Side-chain swaps in a nanobody against a Bacteroidota TIR domain-containing protein

The surface covered by the nanobody was a β-strand and its surrounding helices and loops on the target, a TIR domain-containing protein from Bacteroidota. Nothing was measured in a lab: the structures and the effect of each swap were all computed predictions.

Target sequence, possibly one domain of the protein: MPYLYDVFISYKRGRINEQWLNEIFLPFFENYLDNELPHKPRIFLDTSGLTPGVDFSNELFRSLIYSKCMLSIWSPPYFRRSEWCVKEFLTMQYKQEIHKLGASTVPRTLIWPIVYRDIDPLPDLVKNINYLDYSDYNVVGEAFFKSEKSLKFQEKLQEDICSIVDIINNVPEMHPDFETPEGQANTLKELVTYFETRVGQAGDSIQKPISW

Starting nanobody: DVQLVESGGGLVQPGGSLRLSCAASGRTDSIGTMGWFRQAPGKAREFVVAINWDGYINDAVSLEGRFTISRDNAKNTVYLQINSLRPEDTAVYYCASSRIYYGGGPLRPSDMDYWGQGTLVTVSS

Backbone model:
């Protein structure tokens, strides 16, 4: 089964300036990906994860399974106040483990994490994960485009893009467990246990228990 | 750049049906999503329905069942079938496109990259 998307974007809505995301980060990100990929980049953005208590949908699960990798945009509430973001992140970590990635002998991952605003302290879940720091560039407006920060942002992103291009170009074939409806249903069951063993590592106060 | 041209608007009676079209041209290989918004006089532009180029449909829950989107990728065209028209459906209907694929919830005008000029639908009393 082929992947549908090159990149799934995971972020806490309302805690990242949408003007920054839509007018600054995404246009350069997509352009730099387009320059490096043999096809137009297929980028997926989740618009659903705003309602407390709503179960993780089968459609969101499928979108994650069919994505080659995840751009994870970190802000202080990403791990501590968003059950949806934690579910998205842990689903991709589960995929990474099933594909036997992220170990010292095969260090490539399926998650490309950037920091929009610093998280201090980092939760146990991610304290040993390398991330890309974009916290100096989270400003917007016409003044940004005339600034030295805009040039530095573009140079940084153009260099950093090489690592997500490597992830995309070397993503394993879809694991058999994910290829069929039956396999996906079994994976969802396994994810419940996977989440329960890791929920405490995401932060001191997830607002409610993770459920599927 | 992507150019979007709507057609099919007009005057209809309550209970009637109408089919709008939106043809895309230009850099159509960059389109991830096309969809429809509408703006009634004195009101904000509101999301109606969108379809990703892979066929996934995002729709407004409040309009469920009366508005159906379809696409013809060979012609770079999307269609909006509007059934059981009411006076409150009177609005300018805008086609919009984005380079991004979306899922899970309604879209916002700020999500869209390109807009058509709009086509007026009037539902007479």
């Amino acid at each position: 089964m082929p992947y549908l998307y090159d990149v799934f974007i995971s972020y806490k809505r309302g805690r990242i300036n949408e003007q920054w995301l839509n007018e600054i980060f995404l246009p350069f990100f997509e352009n730099y990906l387009d320059n490096e990929l043999p096809h137009k980049p297929r980028i997926f953005l989740d618009t659903s994860g705003l309602t407390p208590g709503v179960d993780f949908s089968n459609e969101l699960f499928r979108s994650l399974i069919y994505s080659k990798c995840m751009l994870s945009i970190w802000s202080p509430p990403y791990f501590r106040r968003s059950e949806w973001c934690v579910k998205e992140f842990l689903t991709m970590q589960y995929k990474q483990e099933i594909h036997k990635l992220g170990a010292s002998t095969v260090p490539r991952t399926l998650i490309w994490p950037i920091v929009y605003r610093d998280i201090d302290p980092l939760p146990d879940l991610v304290k040993n994960i390398n991330y890309l720091d974009y916290s100096d560039y989270n400003v917007v407006g016409e003044a940004f485009f005339k600034s030295e920060k805009s040039l530095k942002f573009q140079e940084k992103l153009q260099e950093d893009i090489c690592s997500i291009v490597d992830i995309i170009n070397n993503v394993p074939e879809m694991h058999p467990d994910f290829e069929t409806p039956e396999g996906q249903a079994n994976t969802l069951k396994e994810l419940v246990t996977y989440f329960e063993t890791r929920v405490g590592q995401a932060g001191d106060s997830i607002q409610k228990p993770i459920s599927w | 750049d992507v150019q979007l041209v709507e057609s099919g608007g007009g005057l209809v009676q309550p209970g009637g049906s109408l089919r709008l079209s939106c043809a895309a041209s230009g850099r159509t290989d960059s389109i991830g999503t096309m969809g429809w918004f509408r703006q009634a006089p004195g009101k904000a532009r509101e999301f109606v329905v969108a379809i990703n180029w892979d066929g996934y449909i995002n729709d407004a829950v409040s309009l469920e069942g009366r508005f159906t989107i379809s696409r013809d990728n060979a012609k770079n065209t999307v269609y909006l079938q509007i059934n059981s028209l009411r006076p409150e459906d009177t609005a300018v209907y805008y086609c919009a496109s984005s380079r991004i694929y979306y899922g899970g919830g309604p879209l916002r005008p700020s999500d869209m990259d390109y807009w058509g000029q709009g086509t007026l639908v009037t539902v007479s009393s």

Residues were numbered sequentially along each chain, not by an antibody scheme. At the start, the binder's CDR3 ran alongside target residues I43 to T47, pairing with them through backbone hydrogen bonds. CDR2 lay by target Y5 and E59, and CDR1 near target K40. Each variant was made from and compared with the working design, the best one up to that point.

1. I100Y replaced a CDR3 isoleucine that rested against target I43. Predicted affinity rose, and the variant became the working design. The tyrosine kept the I43 contact and also reached target L26, E30 and L45. Its larger ring probably bridged the space between strand and helix, covering nonpolar surface that isoleucine had left open.

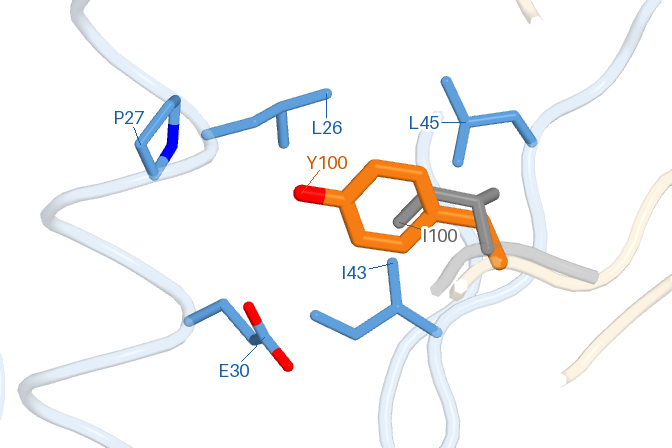
The I100Y swap, with the old side chain in gray, the new one in orange, and target L26, E30, I43 and L45 in blue. Only one of the repeated predictions is pictured each time, with dashes for its possible hydrogen bonds; the text counts only contacts that most of the models share.

2. Y101R changed a CDR3 tyrosine that lay against target Y5, R42, I43 and F44 and paired its backbone with I43 and L45. The swap lowered predicted affinity and was dropped. Arginine preserved the backbone pairing but no longer packed against I43. A flexible, positive side chain likely suited this partly aromatic patch beside R42 less well than a flat ring.

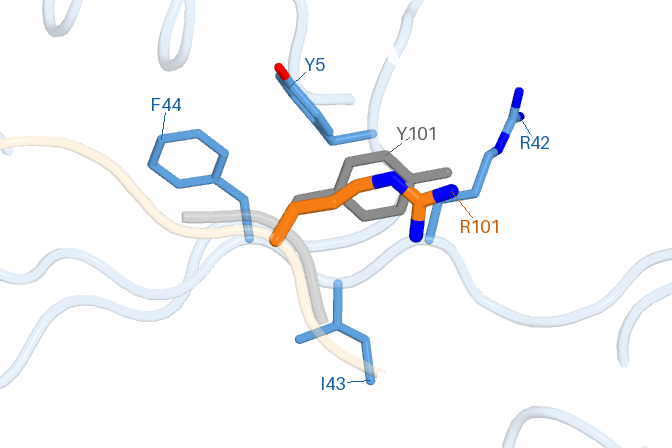
Y101R among target Y5, R42, I43 and F44.

3. S30W put tryptophan in CDR1, where serine had only grazed target K40. Predicted affinity held about level, so serine stayed. The indole settled against target D34 and K40, while binder R108 lost its packing with target E18. The added contact was perhaps too peripheral to count for much.

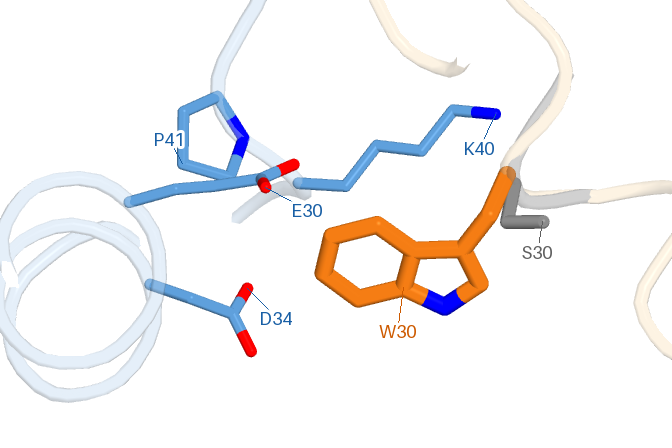
S30W near target E30, D34, K40 and P41.

4. Y101F removed the hydroxyl from the CDR3 tyrosine that touched target Y5, R42, I43 and F44. There was little change in predicted affinity, and the working design stood. Phenylalanine reproduced the tyrosine's packing and backbone bonds, although binder R108 stopped packing against target E18. Together with Y101R, this suggested that the ring mattered and the hydroxyl was dispensable.

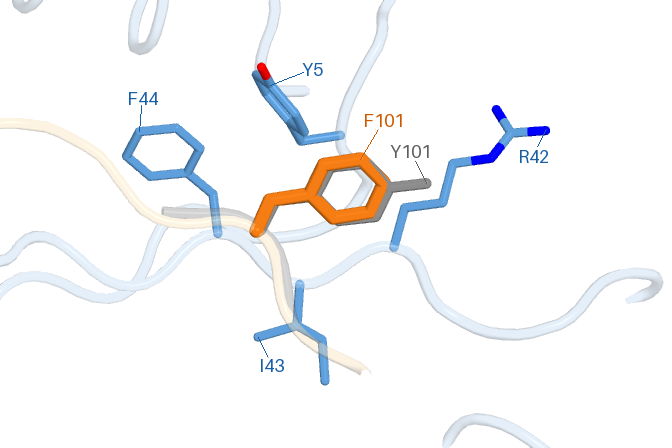
Y101F with target Y5, R42, I43 and F44.

5. S110G took the side chain from a CDR3 serine whose backbone hydrogen-bonded to target N22. Predicted affinity stayed much the same, and the swap was not kept. Glycine made only faint contact with N22, which implied that the bond contributed little.

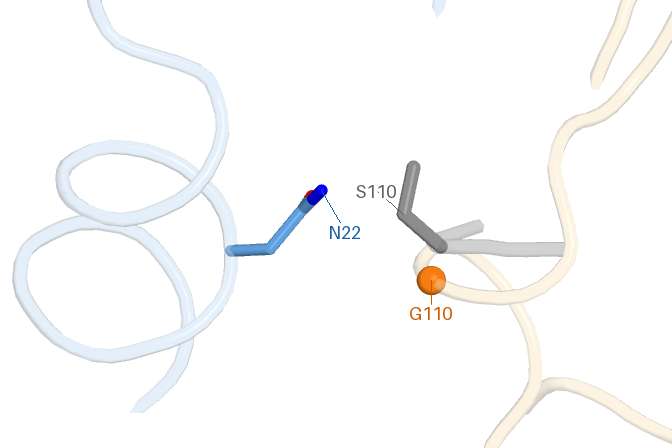
S110G beside target N22.

6. Y100V placed valine where the CDR3 tyrosine had spanned target L26, E30, I43 and L45. Predicted affinity fell, so tyrosine was retained. Valine reached only I43, like the original isoleucine, and a new contact between binder R99 and target P27 did not make up the difference. A short, branched side chain seemed unable to span strand and helix.

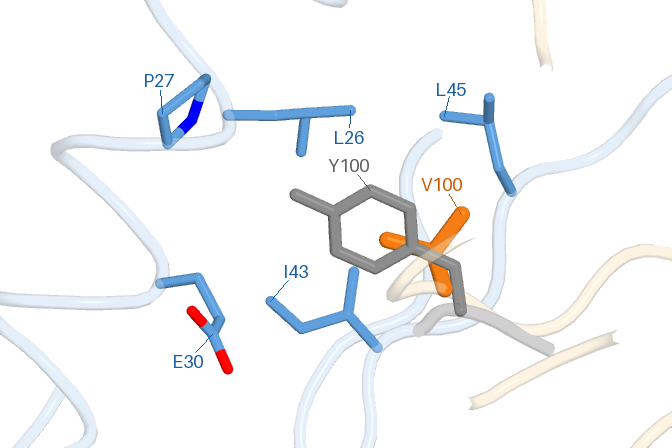
Y100V facing target L26, P27, E30, I43 and L45.

7. S110T added a methyl group to the CDR3 serine that bonded through its backbone to target N22. The variant roughly matched the working design in predicted affinity and was set aside. Threonine had no lasting contact with the target, further evidence that this position carried little of the interface.

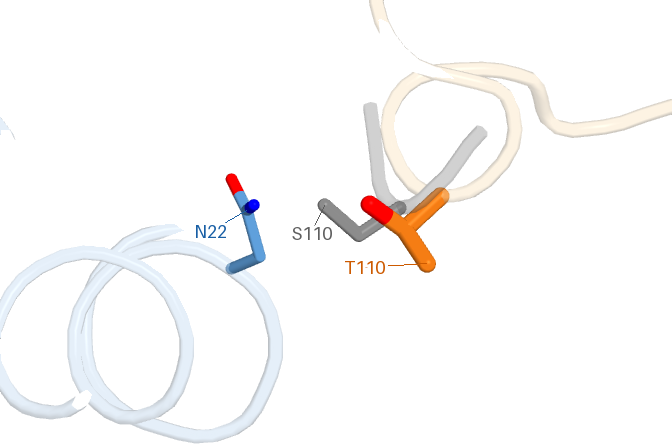
S110T next to target N22.

8. Y100M exchanged the CDR3 ring lying across target L26, E30, I43 and L45 for a flexible thioether chain. A large fall in predicted affinity ruled the swap out. Methionine still touched L26, I43 and L45 but missed E30. The site may have preferred a rigid ring with a polar tip, though the contacts did not explain why methionine cost more than valine.

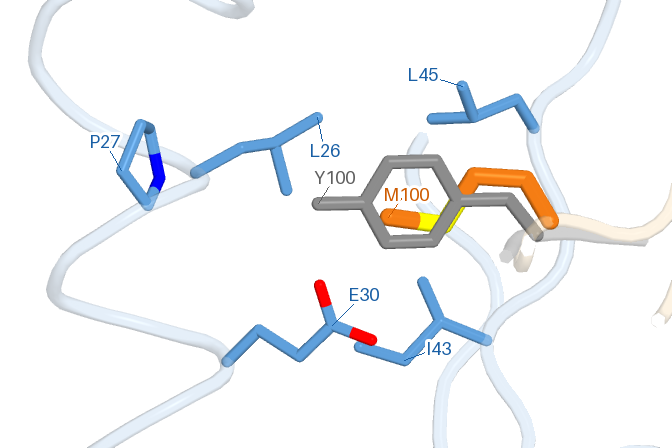
Y100M amid target L26, E30, I43 and L45.

9. R99S shortened a CDR3 arginine that leaned on target E30 and formed a salt bridge with it. Predicted affinity hardly moved, and arginine remained. Serine merely brushed target E30 and K40. The bridge was probably worth little overall, as often happens when water competes for both charges.

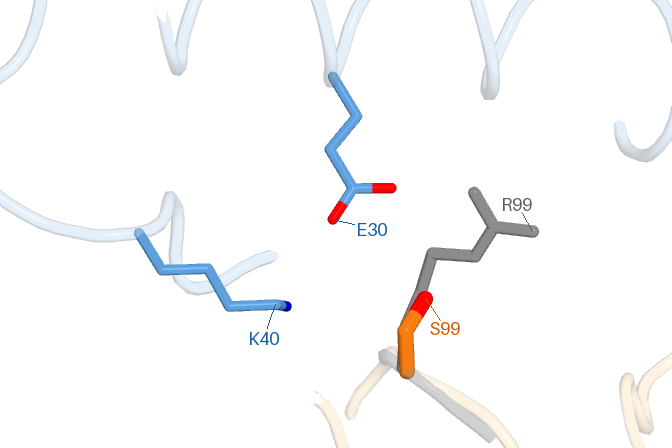
R99S opposite target E30 and K40.

10. P106N replaced a CDR3 proline that sat against target L50. With predicted affinity essentially unchanged, the working design kept proline. Asparagine gave up L50 for glancing contacts with target R13, T47 and T51. Neither proline's rigidity nor its nonpolar contact appeared essential.

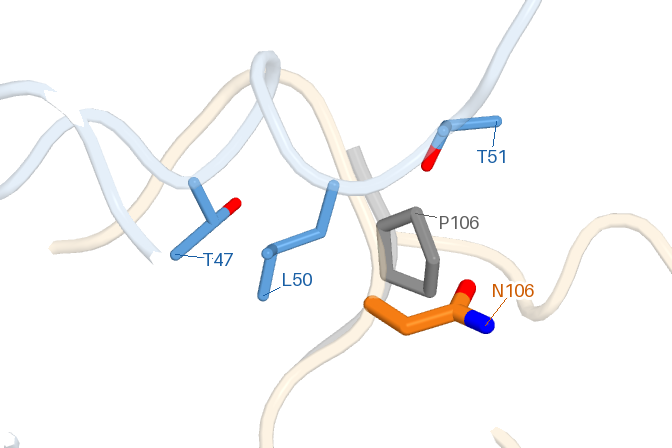
P106N by target T47, L50 and T51.

11. G103N added an amide side chain to a CDR3 glycine whose backbone hydrogen-bonded to target L45 and T47. Predicted affinity fell, and the variant was discarded. Asparagine touched target F44 and hydrogen-bonded to D46, T47 and S48, but the backbone-to-backbone pairing with L45 and T47 disappeared. Making room for a side chain probably shifted the loop, at a cost the new bonds did not repay.

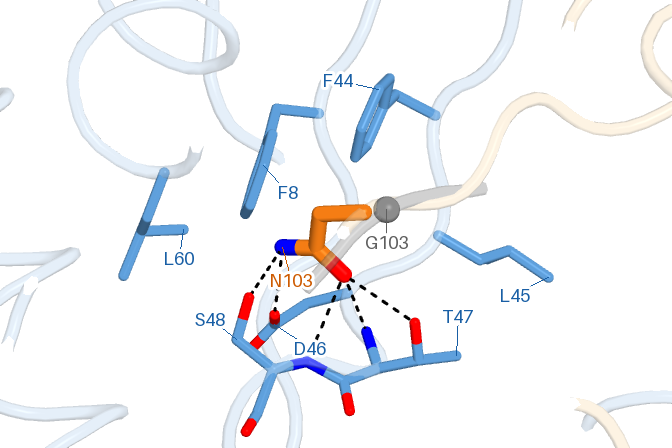
G103N alongside target F44, L45, D46, T47 and S48.

12. G103L put leucine at the same glycine, which was paired with the backbone of target L45 and T47. Predicted affinity fell sharply, and glycine stayed. Leucine kept that pairing and contacted target F44, S48, E59 and L60. However, binder Y101 lost its packing against target I43, and binder G105 lost its bond to target T47. The added bulk seemed to unsettle the loop on both sides.

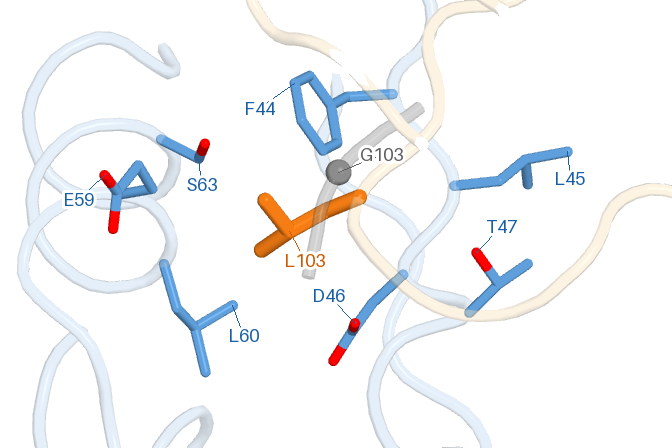
G103L with target F44, L45, T47, E59 and L60.

13. G103T introduced a small, β-branched residue in place of the glycine bonded to target L45 and T47. The result was a steep fall in predicted affinity, leaving the working design as it was. Threonine met target F44 and paired with T47 and S48 instead, while binder Y101 again lost its packing against I43. All three replacements pointed to a need for glycine's small size or backbone freedom.

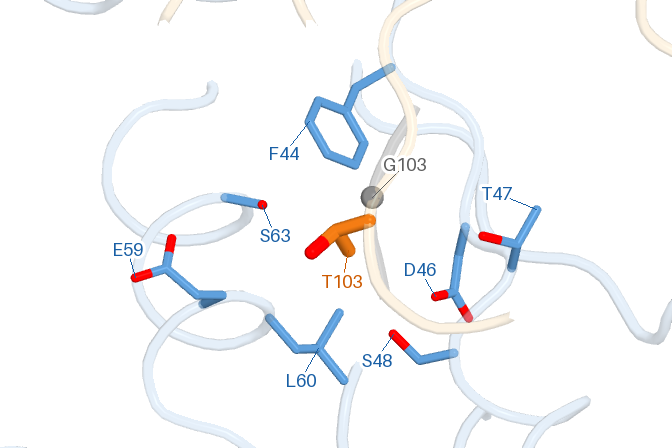
G103T near target F44, D46, T47 and S48.

14. S30R brought a positive charge to the CDR1 serine that lightly touched target K40. No clear shift in predicted affinity followed, and the swap was not carried forward. Arginine formed a salt bridge with target D34 but also sat near the positive K40. Attraction and repulsion may have cancelled, or, as S30W suggested, the position simply mattered little.

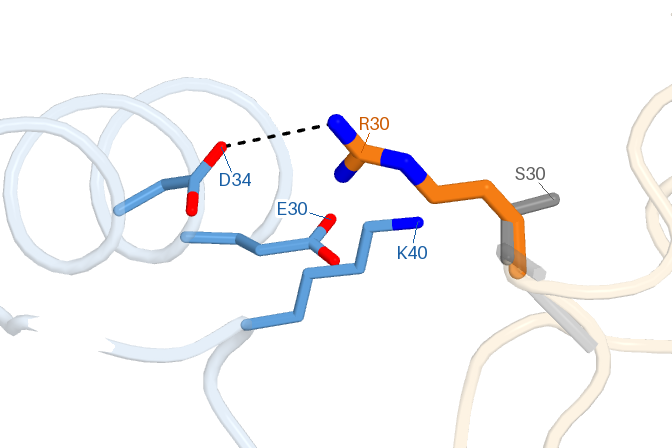
S30R facing target E30, D34 and K40.

15. G104K installed lysine at a CDR3 glycine that skimmed target D46, T47, S48 and V54. Predicted affinity was about the same, so glycine was kept. Lysine lay against target V54 and E59, and binder Y56 gained a hydrogen bond to E59. Meanwhile, binder G103 lost its backbone pairing and G105 its bond to target T47. Gains may have balanced losses, and the result suggested that lost pairing alone did not account for the penalties at position 103.

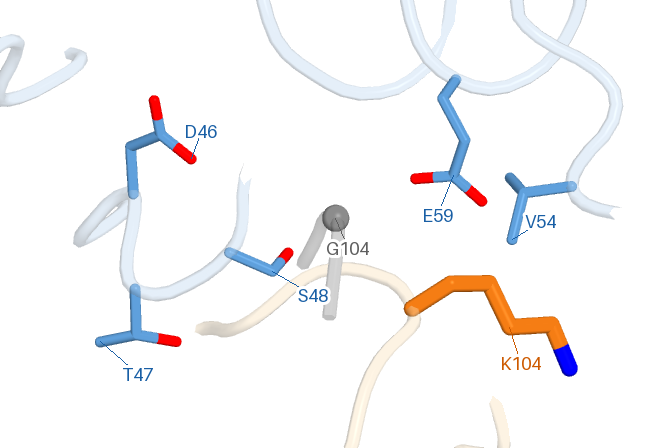
G104K beside target D46, T47, S48, V54 and E59.

16. D54W substituted tryptophan for a CDR2 aspartate that touched and hydrogen-bonded to target Y5. Predicted affinity rose, making this the new working design. The indole covered target L4 and Y5, and binder N52 now bonded to Y5. Binder Y56 gained contact with target F44 and a hydrogen bond to the L60 backbone, while binder R108 lost its packing with E18. The gain likely came from burying more nonpolar surface, perhaps helped by a closer fit of CDR2.

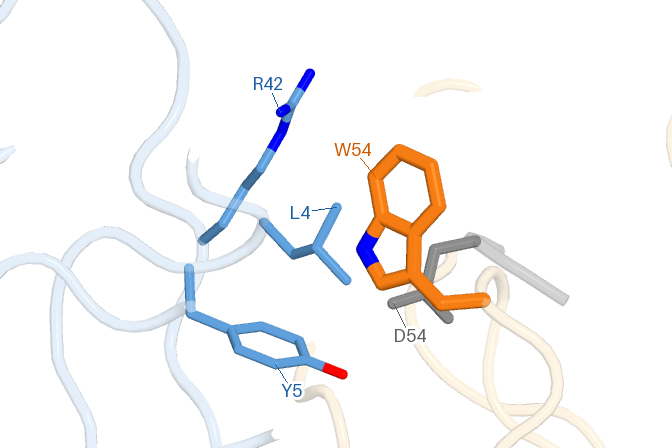
D54W with target L4, Y5 and R42.

17. Y102K replaced a CDR3 tyrosine that rested on target L45 and T47. Predicted affinity fell by a wide margin, and the swap was dropped. Lysine touched only L45, although binder L107 picked up contact with T47. A slender, charged chain was probably a poor cover for the partly nonpolar surface that the ring had shielded.

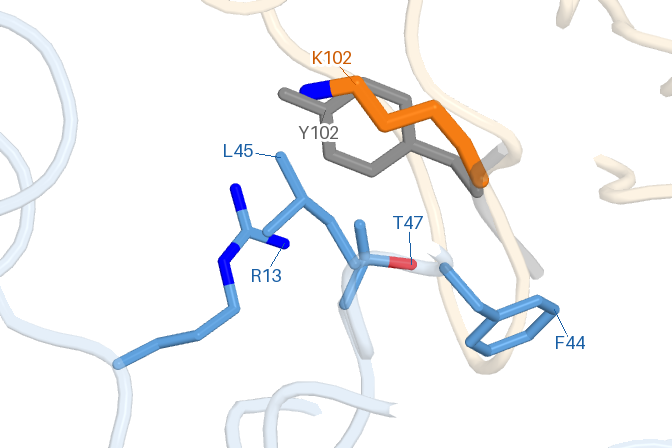
Y102K among target R13, F44, L45 and T47.

18. Y56V shortened a CDR2 tyrosine that contacted target F44, E59 and L60 and hydrogen-bonded to the L60 backbone. Predicted affinity remained roughly level, and tyrosine stayed in the working design. Valine held only E59, while binder L107 gained contact with target T47. The contacts did not explain this tolerance, which suggested that Y56's new interactions were not the main benefit of D54W.

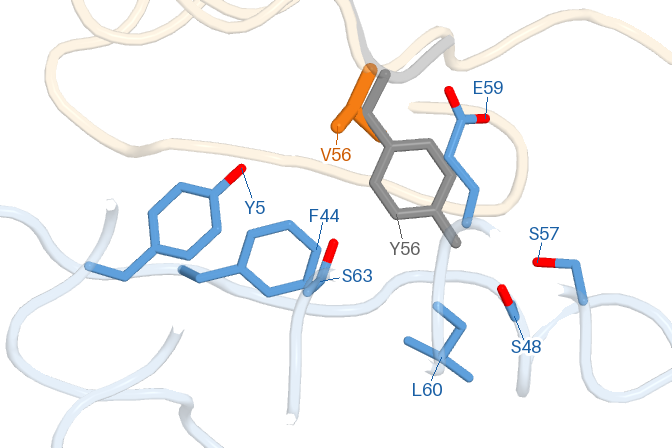
Y56V near target Y5, F44, E59 and L60.

The best design overall carried I100Y and D54W. Its predicted affinity was far above that of the starting nanobody, and its interface was modelled with confidence.

Final nanobody: DVQLVESGGGLVQPGGSLRLSCAASGRTDSIGTMGWFRQAPGKAREFVVAINWWGYINDAVSLEGRFTISRDNAKNTVYLQINSLRPEDTAVYYCASSRYYYGGGPLRPSDMDYWGQGTLVTVSS

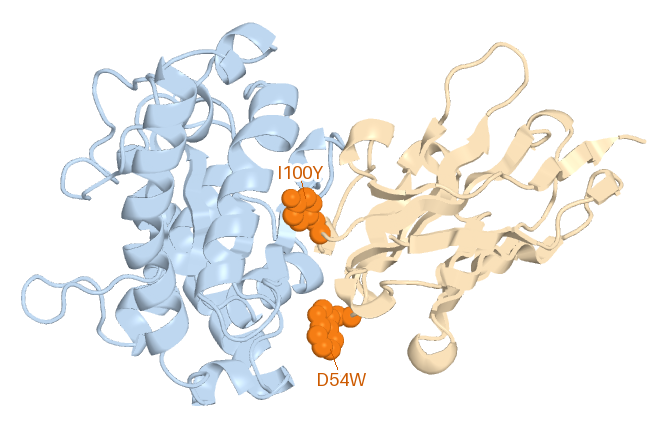
The whole final complex, with the target in pale blue, the binder in pale orange, and the side chains changed by I100Y and D54W as orange spheres.

For this target, the predictions favored a run of aromatic CDR3 residues paired with the strand around target I43 to L45. Binder position 100 did best with tyrosine, which bridged strand and helix and, in the final model, hydrogen-bonded to target E30. Position 101 accepted tyrosine or phenylalanine, position 102 preferred tyrosine to lysine, and position 103 favored glycine over every replacement tried. In CDR2, the predictions favored a large aromatic at position 54, against target L4 and Y5.

Binder positions 30, 56, 99, 104, 106 and 110 tolerated the swaps tried without improving, and adding a salt bridge at 30 or removing one at 99 made little predicted difference. The changes to avoid, by these predictions, were aliphatic side chains at 100, positive chains in place of the rings at 101 and 102, and a side chain at 103, even one that made more contacts.